# A two-helix minibinder on the active-site face of thioredoxin

The binder covers a patch of an Actinomycetota thioredoxin beside its redox-active cysteines. The surface is made of an exposed tryptophan, a short helix flanked by charged residues, and a loop with backbone groups free to form hydrogen bonds.

Target sequence: MGANTVAVTDTTFKDAVLGADKPVLVDFWATWCGPCRMVAPVLEEIARDHADKLTVAKLDVDESPSTARDFQIMSIPTMILFDKGQPVKTIVGAKGKAALLRELDSIVGQSA

Starting binder, 64 residues: DKSDRERLEYKRDLIRHQYRKIKRGAKKGKPSVEDVEQFISLVIAFIKFVIKVIRKRLRRRLNQ

The predicted pose of the binder on its target:
Amino acid sequence: MGANTVAVTDTTFKDAVLGADKPVLVDFWATWCGPCRMVAPVLEEIARDHADKLTVAKLDVDESPSTARDFQIMSIPTMILFDKGQPVKTIVGAKGKAALLRELDSIVGQSA
Amino acid sequence: DKSDRERLEYKRDLIRHQYRKIKRGAKKGKPSVEDVEQFISLVIAFIKFVIKVIRKRLRRRLNQ
Repeated sequence: MGANTVAVTDTTFKDAVLGADKPVLVDFWATWCGPCRMVAPVLEEIARDHADKLTVAKLDVDESPSTARDFQIMSIPTMILFDKGQPVKTIVGAKGKAALLRELDSIVGQSA
Repeated sequence: DKSDRERLEYKRDLIRHQYRKIKRGAKKGKPSVEDVEQFISLVIAFIKFVIKVIRKRLRRRLNQ
């Protein structure tokens, strides 16, 4: 758990993600998932660099299986971008920072 | 209990999906050690949770 990301669970998801004022990128992960651990520092950098436009949340699927099942998370890591309470983009698999930022371009914008 | 069943069912579904992913990769000539390693880790996590659930149910039965 990093300094710039926030943990969400089955009990907090509605308010923290669906009710959020800013877009929320939710990372679905588990402790047994090696690629999930490789993505974590990239997500911390993105959360730090774009805190004014985006919240990055992390959901442990072992702790919170109901939300993971509701959004049909069949493999991890999977990230879903929520905007105004709606899932607007799904990113499957571990990706580098540039690839993730490209996926998130509509929210964080192009930076030169 | 209901929470345990949901966790078991979800892990089972993840295992099935990961197995199918490995088979698809192998059929296409692109086997992945990382995918196999993740499968093994997931199966171990599943077995550990099954044991936990069995121990919980046994304690409840002995207390009835």

Every structure and binding outcome here is computed, not measured.

On the binder's helix 1, Glu6 hydrogen-bonds to target Ser66, and Arg7 to the backbone of target Asp62 and Glu63. Binder Glu9 and Lys11 form salt bridges with target Arg69 and Asp62, respectively, while Tyr10 lies against the short helix and Leu14 and His17 meet target Met74. On helix 2, Gln38 hydrogen-bonds to the backbone of target Ile76, and Leu42 and Ala45 rest against target Trp32.

## The edge at target Pro35

In trial 1, binding to the target, given E34M, is predicted to stay about level. Binder Glu34, on helix 2, has no persistent partner, whereas methionine reaches target Pro35. The added nonpolar contact brings no clear benefit, and the mutation is not kept.

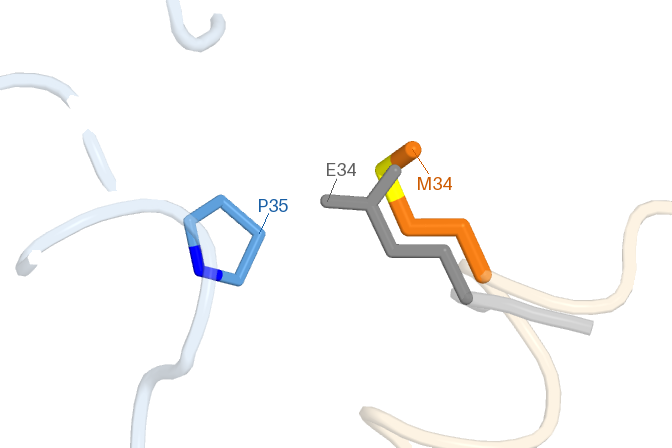
Binder mutation E34M beside target Pro35, with the old side chain gray, the new one orange and the target blue. Here and below, any dashes link polar atoms that lie close in one sampled model; some don't hold up in repeat predictions, and the text doesn't count them.

The E34R mutant of trial 2 is expected to bind much as the starting design does. Arginine only grazes target Pro35. Since acidic, nonpolar and basic side chains fare alike, this position seems to matter little, and Glu34 stays.

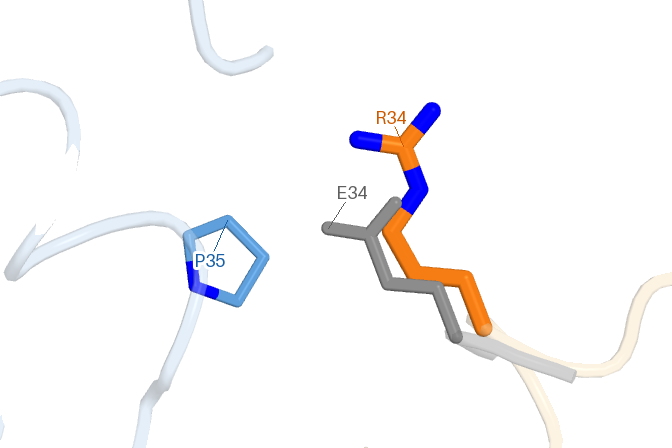
Binder mutation E34R beside target Pro35.

## Helix 1 along the target's short helix and loop

In trial 3, the R7K+L14F+Q38A form is predicted to grip the target far less tightly, and is set aside. The original side chains hydrogen-bond to the target backbone (Arg7, Gln38) and cover target Trp32 and Met74 (Leu14). The variant cannot be placed reliably, so there are no new contacts to interpret, although alanine plainly lacks glutamine's hydrogen-bonding amide.

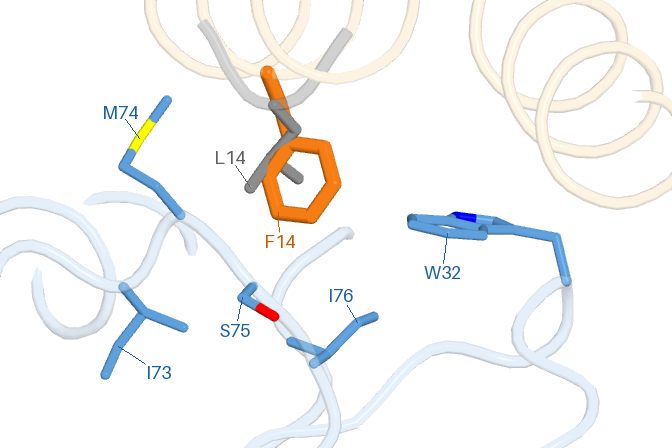
Binder mutation L14F with target Trp32 and the loop from Ile73 to Ile76.

With Y10V+S41A, in trial 4, predicted binding rises, and this becomes the best design so far. Binder Tyr10 spans target Val61, Pro65, Ala68 and Arg69 and hydrogen-bonds to the Ile73 backbone; valine retains only Pro65 and Arg69. Binder Ala41 settles against target Trp32, which serine merely brushes, and Leu14 now reaches target Ser75. Smaller nonpolar side chains may let the helices seat better, but neither mutation can be credited alone.

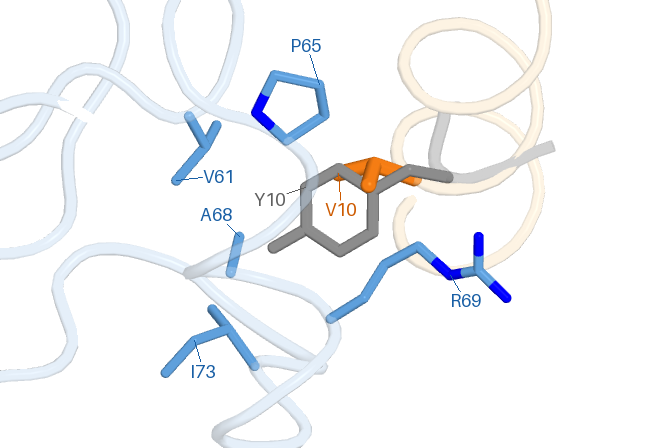
Binder mutation Y10V among target Val61, Pro65, Ala68, Arg69 and Ile73.

Trial 5's E6Y+K11P mutant is expected to bind far less avidly than the best design so far, and is dropped. It gives up the salt bridges from binder Glu6 to target Arg69 and from Lys11 to target Asp62, along with the hydrogen bond to target Ser66. No trustworthy binding mode emerges. Proline may also distort helix 1, since it has no backbone NH to donate.

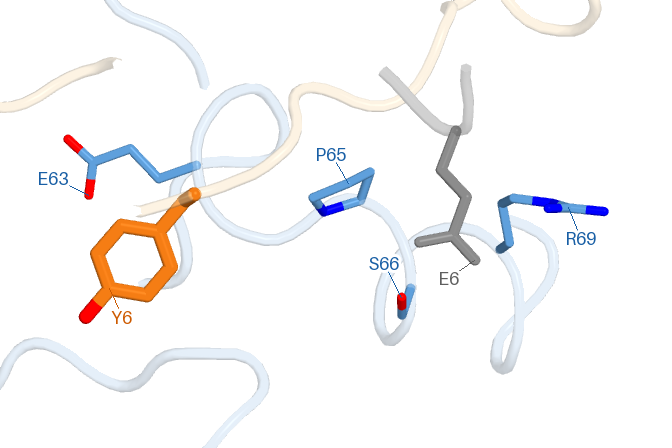
Binder mutation E6Y, laid onto the earlier design's pose, near target Glu63, Pro65, Ser66 and Arg69.

In trial 6, the S3A+L14I form has a much weaker modelled grip and is not kept. Binder residue 3 still skims target Pro65, isoleucine meets target Trp32, Met74 and Ser75 just as leucine does, and binder Lys11 gains contact with Trp32. These contacts do not explain the loss. Isoleucine's branch near the backbone may suit the helix less well.

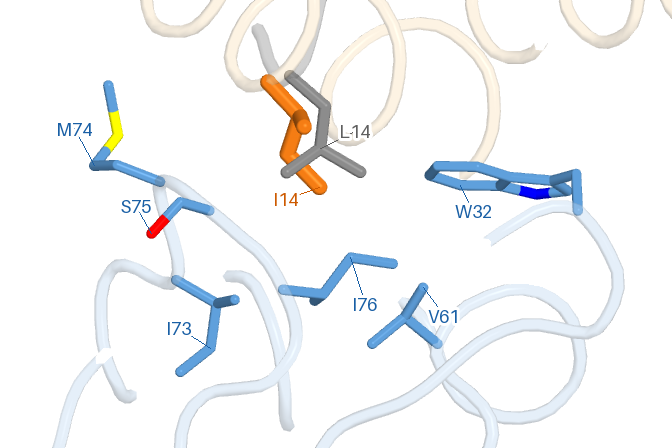
Binder mutation L14I among target Trp32, Val61 and Ile73 to Ile76.

## The salt bridges and target Trp32

Given E9D+L42M, in trial 7, computed binding drops sharply, and neither mutation is retained. Binder Asp9 preserves the salt bridge to target Arg69 and also lies against it, while Met42 takes over leucine's contact with target Trp32. With the partners unchanged, the cause is unclear; a shorter acid or a more flexible hydrophobe might meet them with poorer geometry.

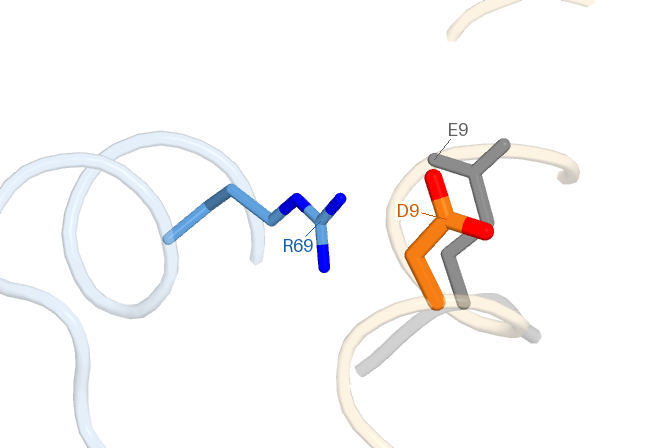
Binder mutation E9D beside target Arg69.

The K11R+A45S mutant of trial 8 is predicted to bind much less avidly than the best design so far, which stands. Arginine keeps lysine's bridge to target Asp62, and serine keeps alanine's contact with target Trp32 while adding a hydrogen bond. Nothing is visibly lost, though stripping water from a hydroxyl can cost more than its new bond repays.

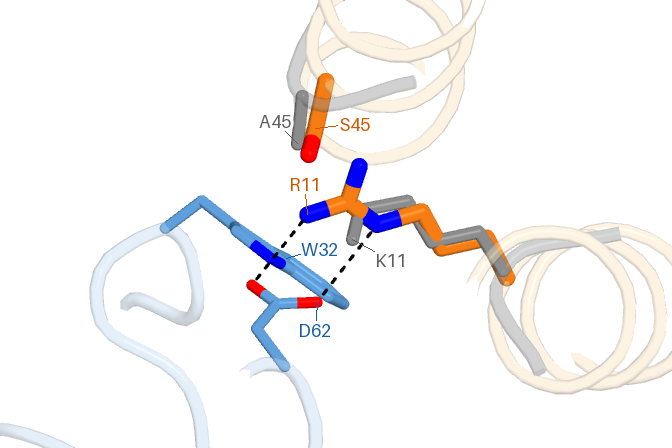
Binder mutations K11R+A45S with target Trp32 and Asp62.

In trial 9, the L42F+A45I form is modelled as gripping far less tightly, and is discarded. Both larger side chains still lie on target Trp32, binder Lys11 joins them, and Leu14 reaches target Ile76. However, binder Gln38 loses its hydrogen bond to the Ile76 backbone. Extra bulk over the tryptophan may shift helix 2 enough to break it.

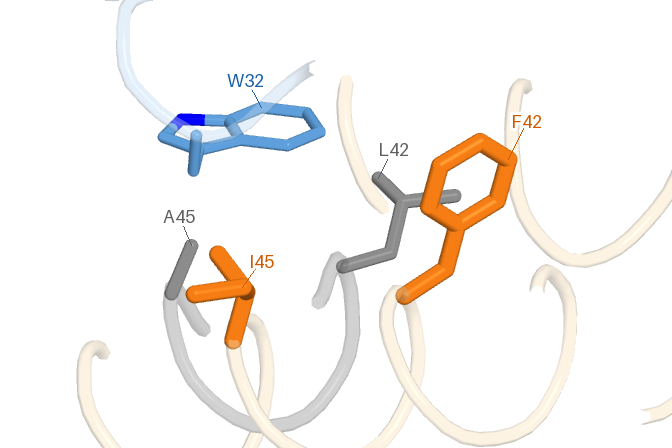
Binder mutations L42F+A45I beside target Trp32.

## From target Pro65 to the Met74 loop

With R7H+V10T+L14E, in trial 10, predicted binding falls steeply, and the set is dropped. It removes binder Arg7, which hydrogen-bonds to the target backbone, and puts polar groups where Val10 meets target Pro65 and Leu14 meets target Trp32 and Met74. The variant's placement is too uncertain to read, but a carboxylate on that nonpolar patch is a plausible liability.

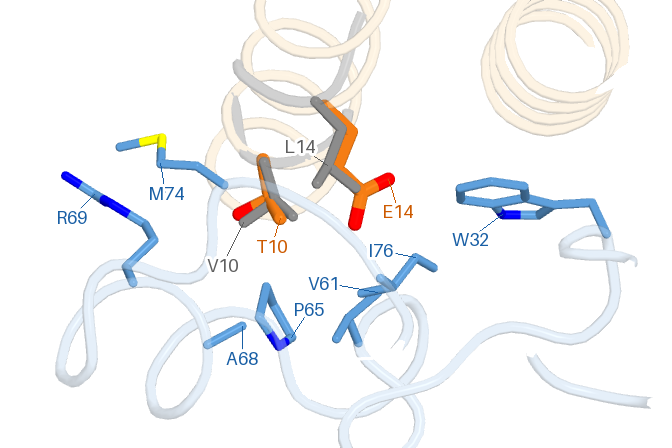
Binder mutations V10T+L14E, laid onto the earlier design's pose, near target Trp32, Pro65, Arg69 and Met74.

Trial 11's E9Q+L14F+Q38I mutant is expected to bind far less avidly, and goes no further. Binder Phe14 spreads beyond leucine's partners to target Val61, Ile73 and Ile76. Meanwhile, Gln9 reduces the salt bridge with target Arg69 to a hydrogen bond, and Ile38 stays on target Pro35 but cannot bond to the Ile76 backbone. Broader packing apparently fails to offset the polar losses, and the ring may itself fit poorly.

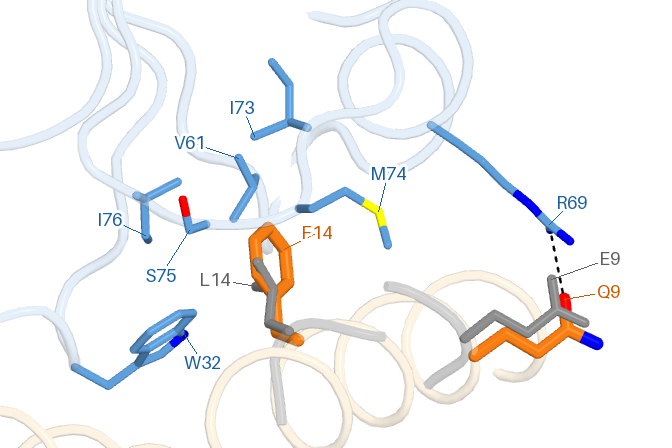
Binder mutations E9Q+L14F with target Trp32, Val61, Arg69 and Ile73 to Ile76.

In trial 12, the E9I+K11E+A41N form is predicted to grip less tightly and is not adopted. The binder sits differently: Ile9 has no lasting partner, Glu11 lies on target Ser75, and residue 41 moves from target Trp32 to Met74. The salt bridges from positions 9 and 11 are gone, and repulsion between Glu11 and target Asp62 may encourage the move.

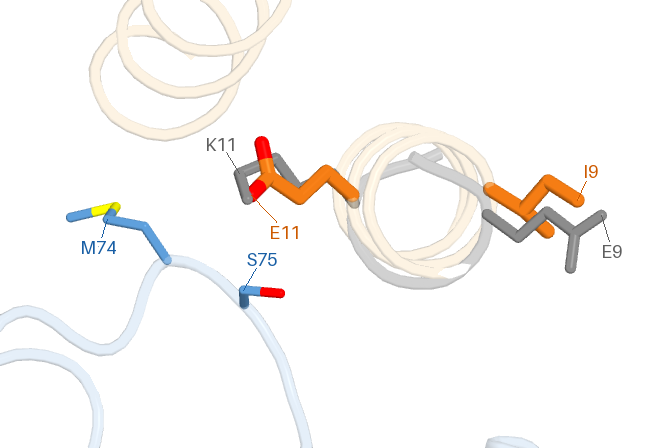
Binder mutations E9I+K11E near target Met74 and Ser75, with the old binder laid onto the new pose.

Given S3I, in trial 13, computed binding rises, and the mutation joins Y10V+S41A in the best design so far. Near the start of helix 1, serine hardly reaches target Pro65, whereas isoleucine rests against its ring. This mutation comes alone and so earns the credit, probably through nonpolar contact that serine and alanine are too short to make well.

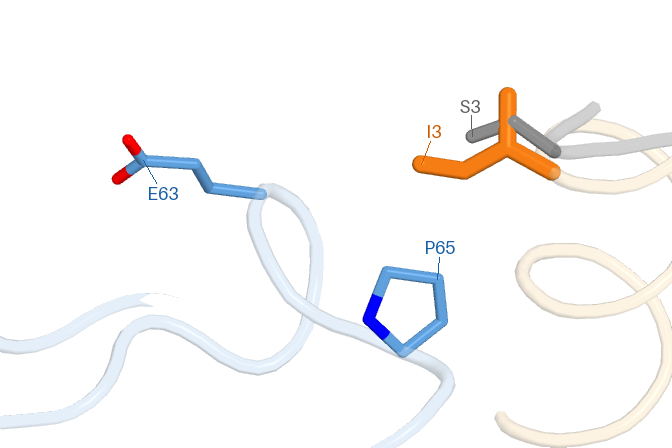
Binder mutation S3I beside target Glu63 and Pro65.

## The target backbone at Met74 and Ile76

The K11M+L14F+H17E mutant of trial 14 is expected to bind less avidly than the best design so far, and is left behind. Binder Met11 only brushes target Trp32 and Asp62, and Arg7 takes over the salt bridge. Phe14 again spreads widely, but binder Glu6 and Val10 lose packing against target Arg69 and Val61, respectively. Glu17 touches target Met74 without histidine's backbone hydrogen bond. Together, these changes suggest a less favorable seating of helix 1.

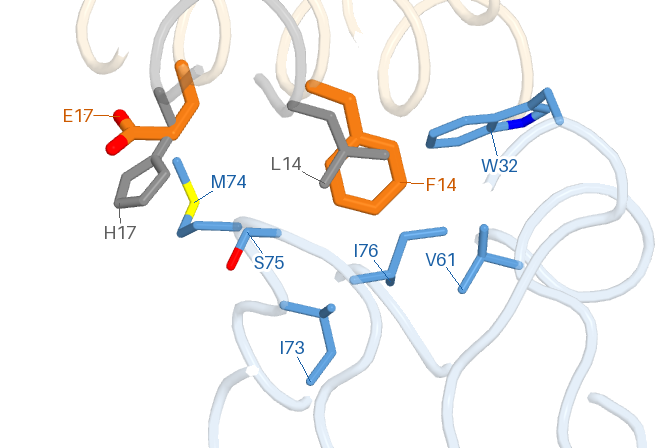
Binder mutations L14F+H17E with target Trp32, Val61 and Ile73 to Ile76.

In trial 15, the K11R+Q38E form has a far looser predicted grip and is not kept. Binder Arg11 holds the bridge to target Asp62 and adds contact with Trp32, while Leu14 gains target Ile76. But Glu38 loses glutamine's contact with target Pro35 and its bond to the Ile76 backbone, and binder His17 loses its bond to target Met74. A carboxylate cannot donate a hydrogen bond as an amide can, which may matter here.

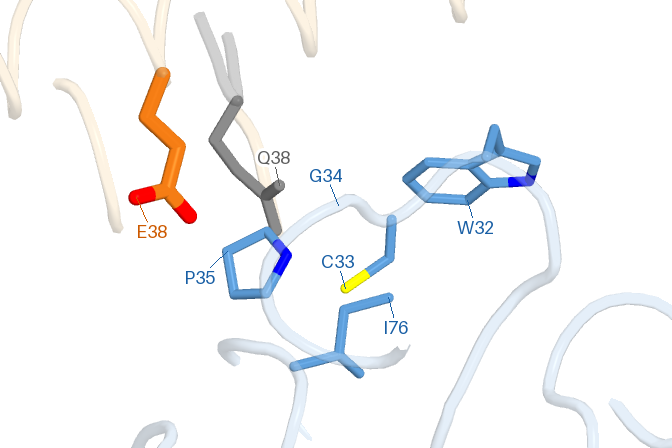
Binder mutation Q38E beside target Trp32 to Pro35 and Ile76.

With R7A+E9G+Q38N, in trial 16, modelled binding drops, leaving the best design so far unchanged. Binder Ala7 keeps target Pro65 but loses the bond to the Asp62 backbone, and Gly9 gives up the bridge to target Arg69. Asn38 still meets target Pro35 but seems too short to bond to Ile76, and His17 again loses its backbone bond. New packing by binder Val10 on target Ala68 and Leu14 on target Ile76 apparently does not compensate.

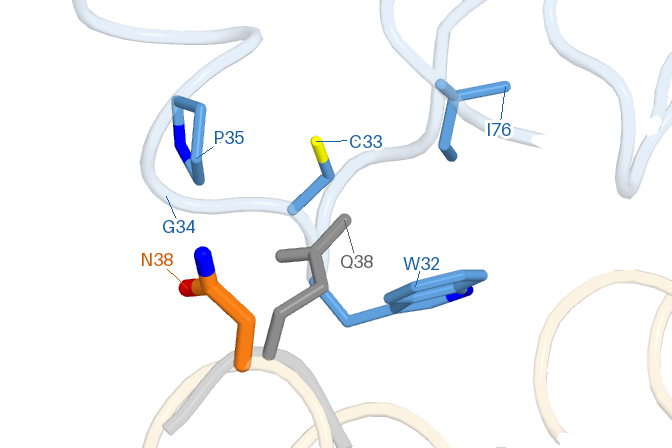
Binder mutation Q38N beside target Trp32 to Pro35 and Ile76.

## Between target Trp32 and Asp62

In trial 17, the K11L+L42V+R60L form is predicted to grip more tightly and becomes the best design so far. Binder Leu11 trades lysine's salt bridge for contact with target Trp32, and Arg7 switches from the backbone of target Asp62 to a salt bridge with it. The smaller Val42 still meets Trp32, Val10 gains target Ala68, and His17 loses its backbone bond. Binder residue 60 has no regular target contact before or after. Covering the tryptophan while keeping Asp62 paired may explain the gain, though the mutations are not separated.

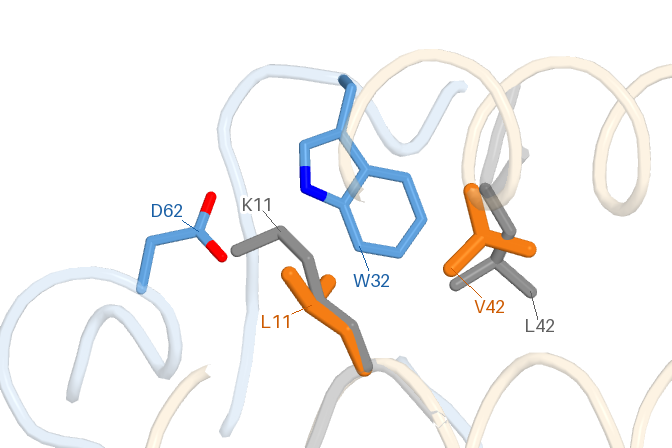
Binder mutations K11L+L42V with target Trp32 and Asp62.

Trial 18's E6L+L11R mutant is expected to bind far less avidly than the best design so far, and is rejected. Binder Leu6 keeps glutamate's packing but loses the hydrogen bond to target Ser66 and the bridge to Arg69. Arg11 leaves target Trp32 to pair with Asp62, and Arg7 returns to the target backbone. Either the polar losses or this reversal could be responsible.

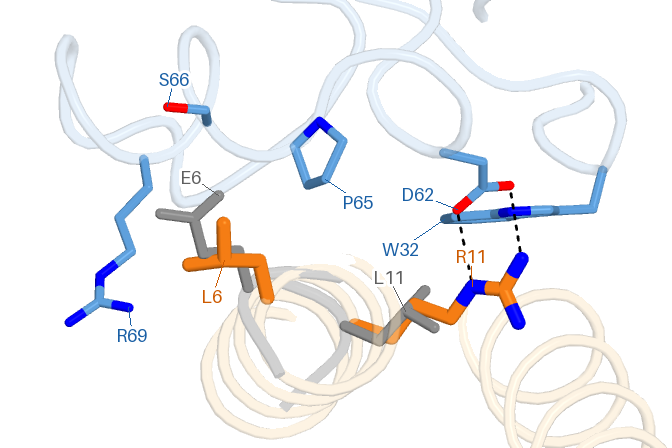
Binder mutations E6L+L11R with target Trp32, Asp62, Pro65, Ser66 and Arg69.

## The interface as a whole

The overall best design, from trial 17, carries S3I+Y10V+K11L+S41A+L42V+R60L. Its interface is modelled with confidence, and its predicted binding is far better than that of the starting design.

Final binder: DKIDRERLEVLRDLIRHQYRKIKRGAKKGKPSVEDVEQFIAVVIAFIKFVIKVIRKRLRLRLNQ

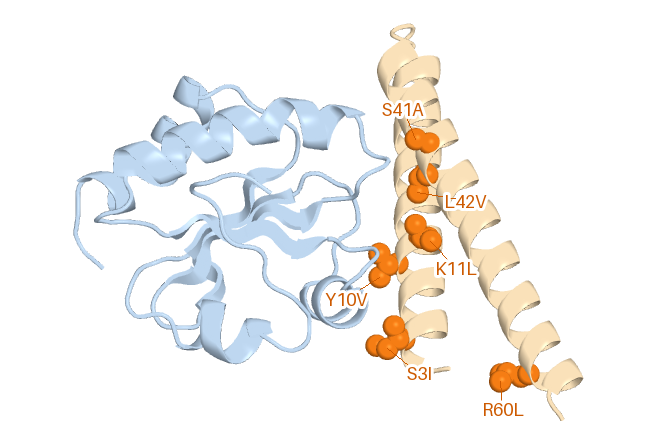
The final complex, with the target pale blue, the binder pale orange and side chains that differ from the start as orange spheres.

The predictions favor modestly sized aliphatic side chains around target Trp32: binder Leu11, Leu14, Val42 and Ala45. Toward target Pro65 they favor a compact Val10 and an isoleucine at position 3. Only S3I shows its benefit in isolation, and neither Ile3 nor Ala41, which arrives with Val10, is among the main contacts of the final complex.

Around this nonpolar center, the predictions favor specific polar partners: binder Glu6 and Glu9 for target Arg69, Arg7 for target Asp62, and the amide of Gln38 for the backbone of target Ile76. Binder Asp13 and His17 cover target Met74, although the histidine's hydrogen bond appears dispensable. So does a charge at position 11, when Arg7 pairs with Asp62 in its place.

The predictions disfavor variants that replace binder Leu14, Glu6, Arg7, Glu9 or Gln38, add bulk at positions 42 and 45, make positions 41 or 45 polar, or put proline, glutamate or arginine at 11. These warnings all come from combined mutations, so individual blame is uncertain. On this surface, extra contact alone is a poor guide, and the favored designs add nonpolar packing while preserving the charge pairing and the hydrogen bond to target Ile76.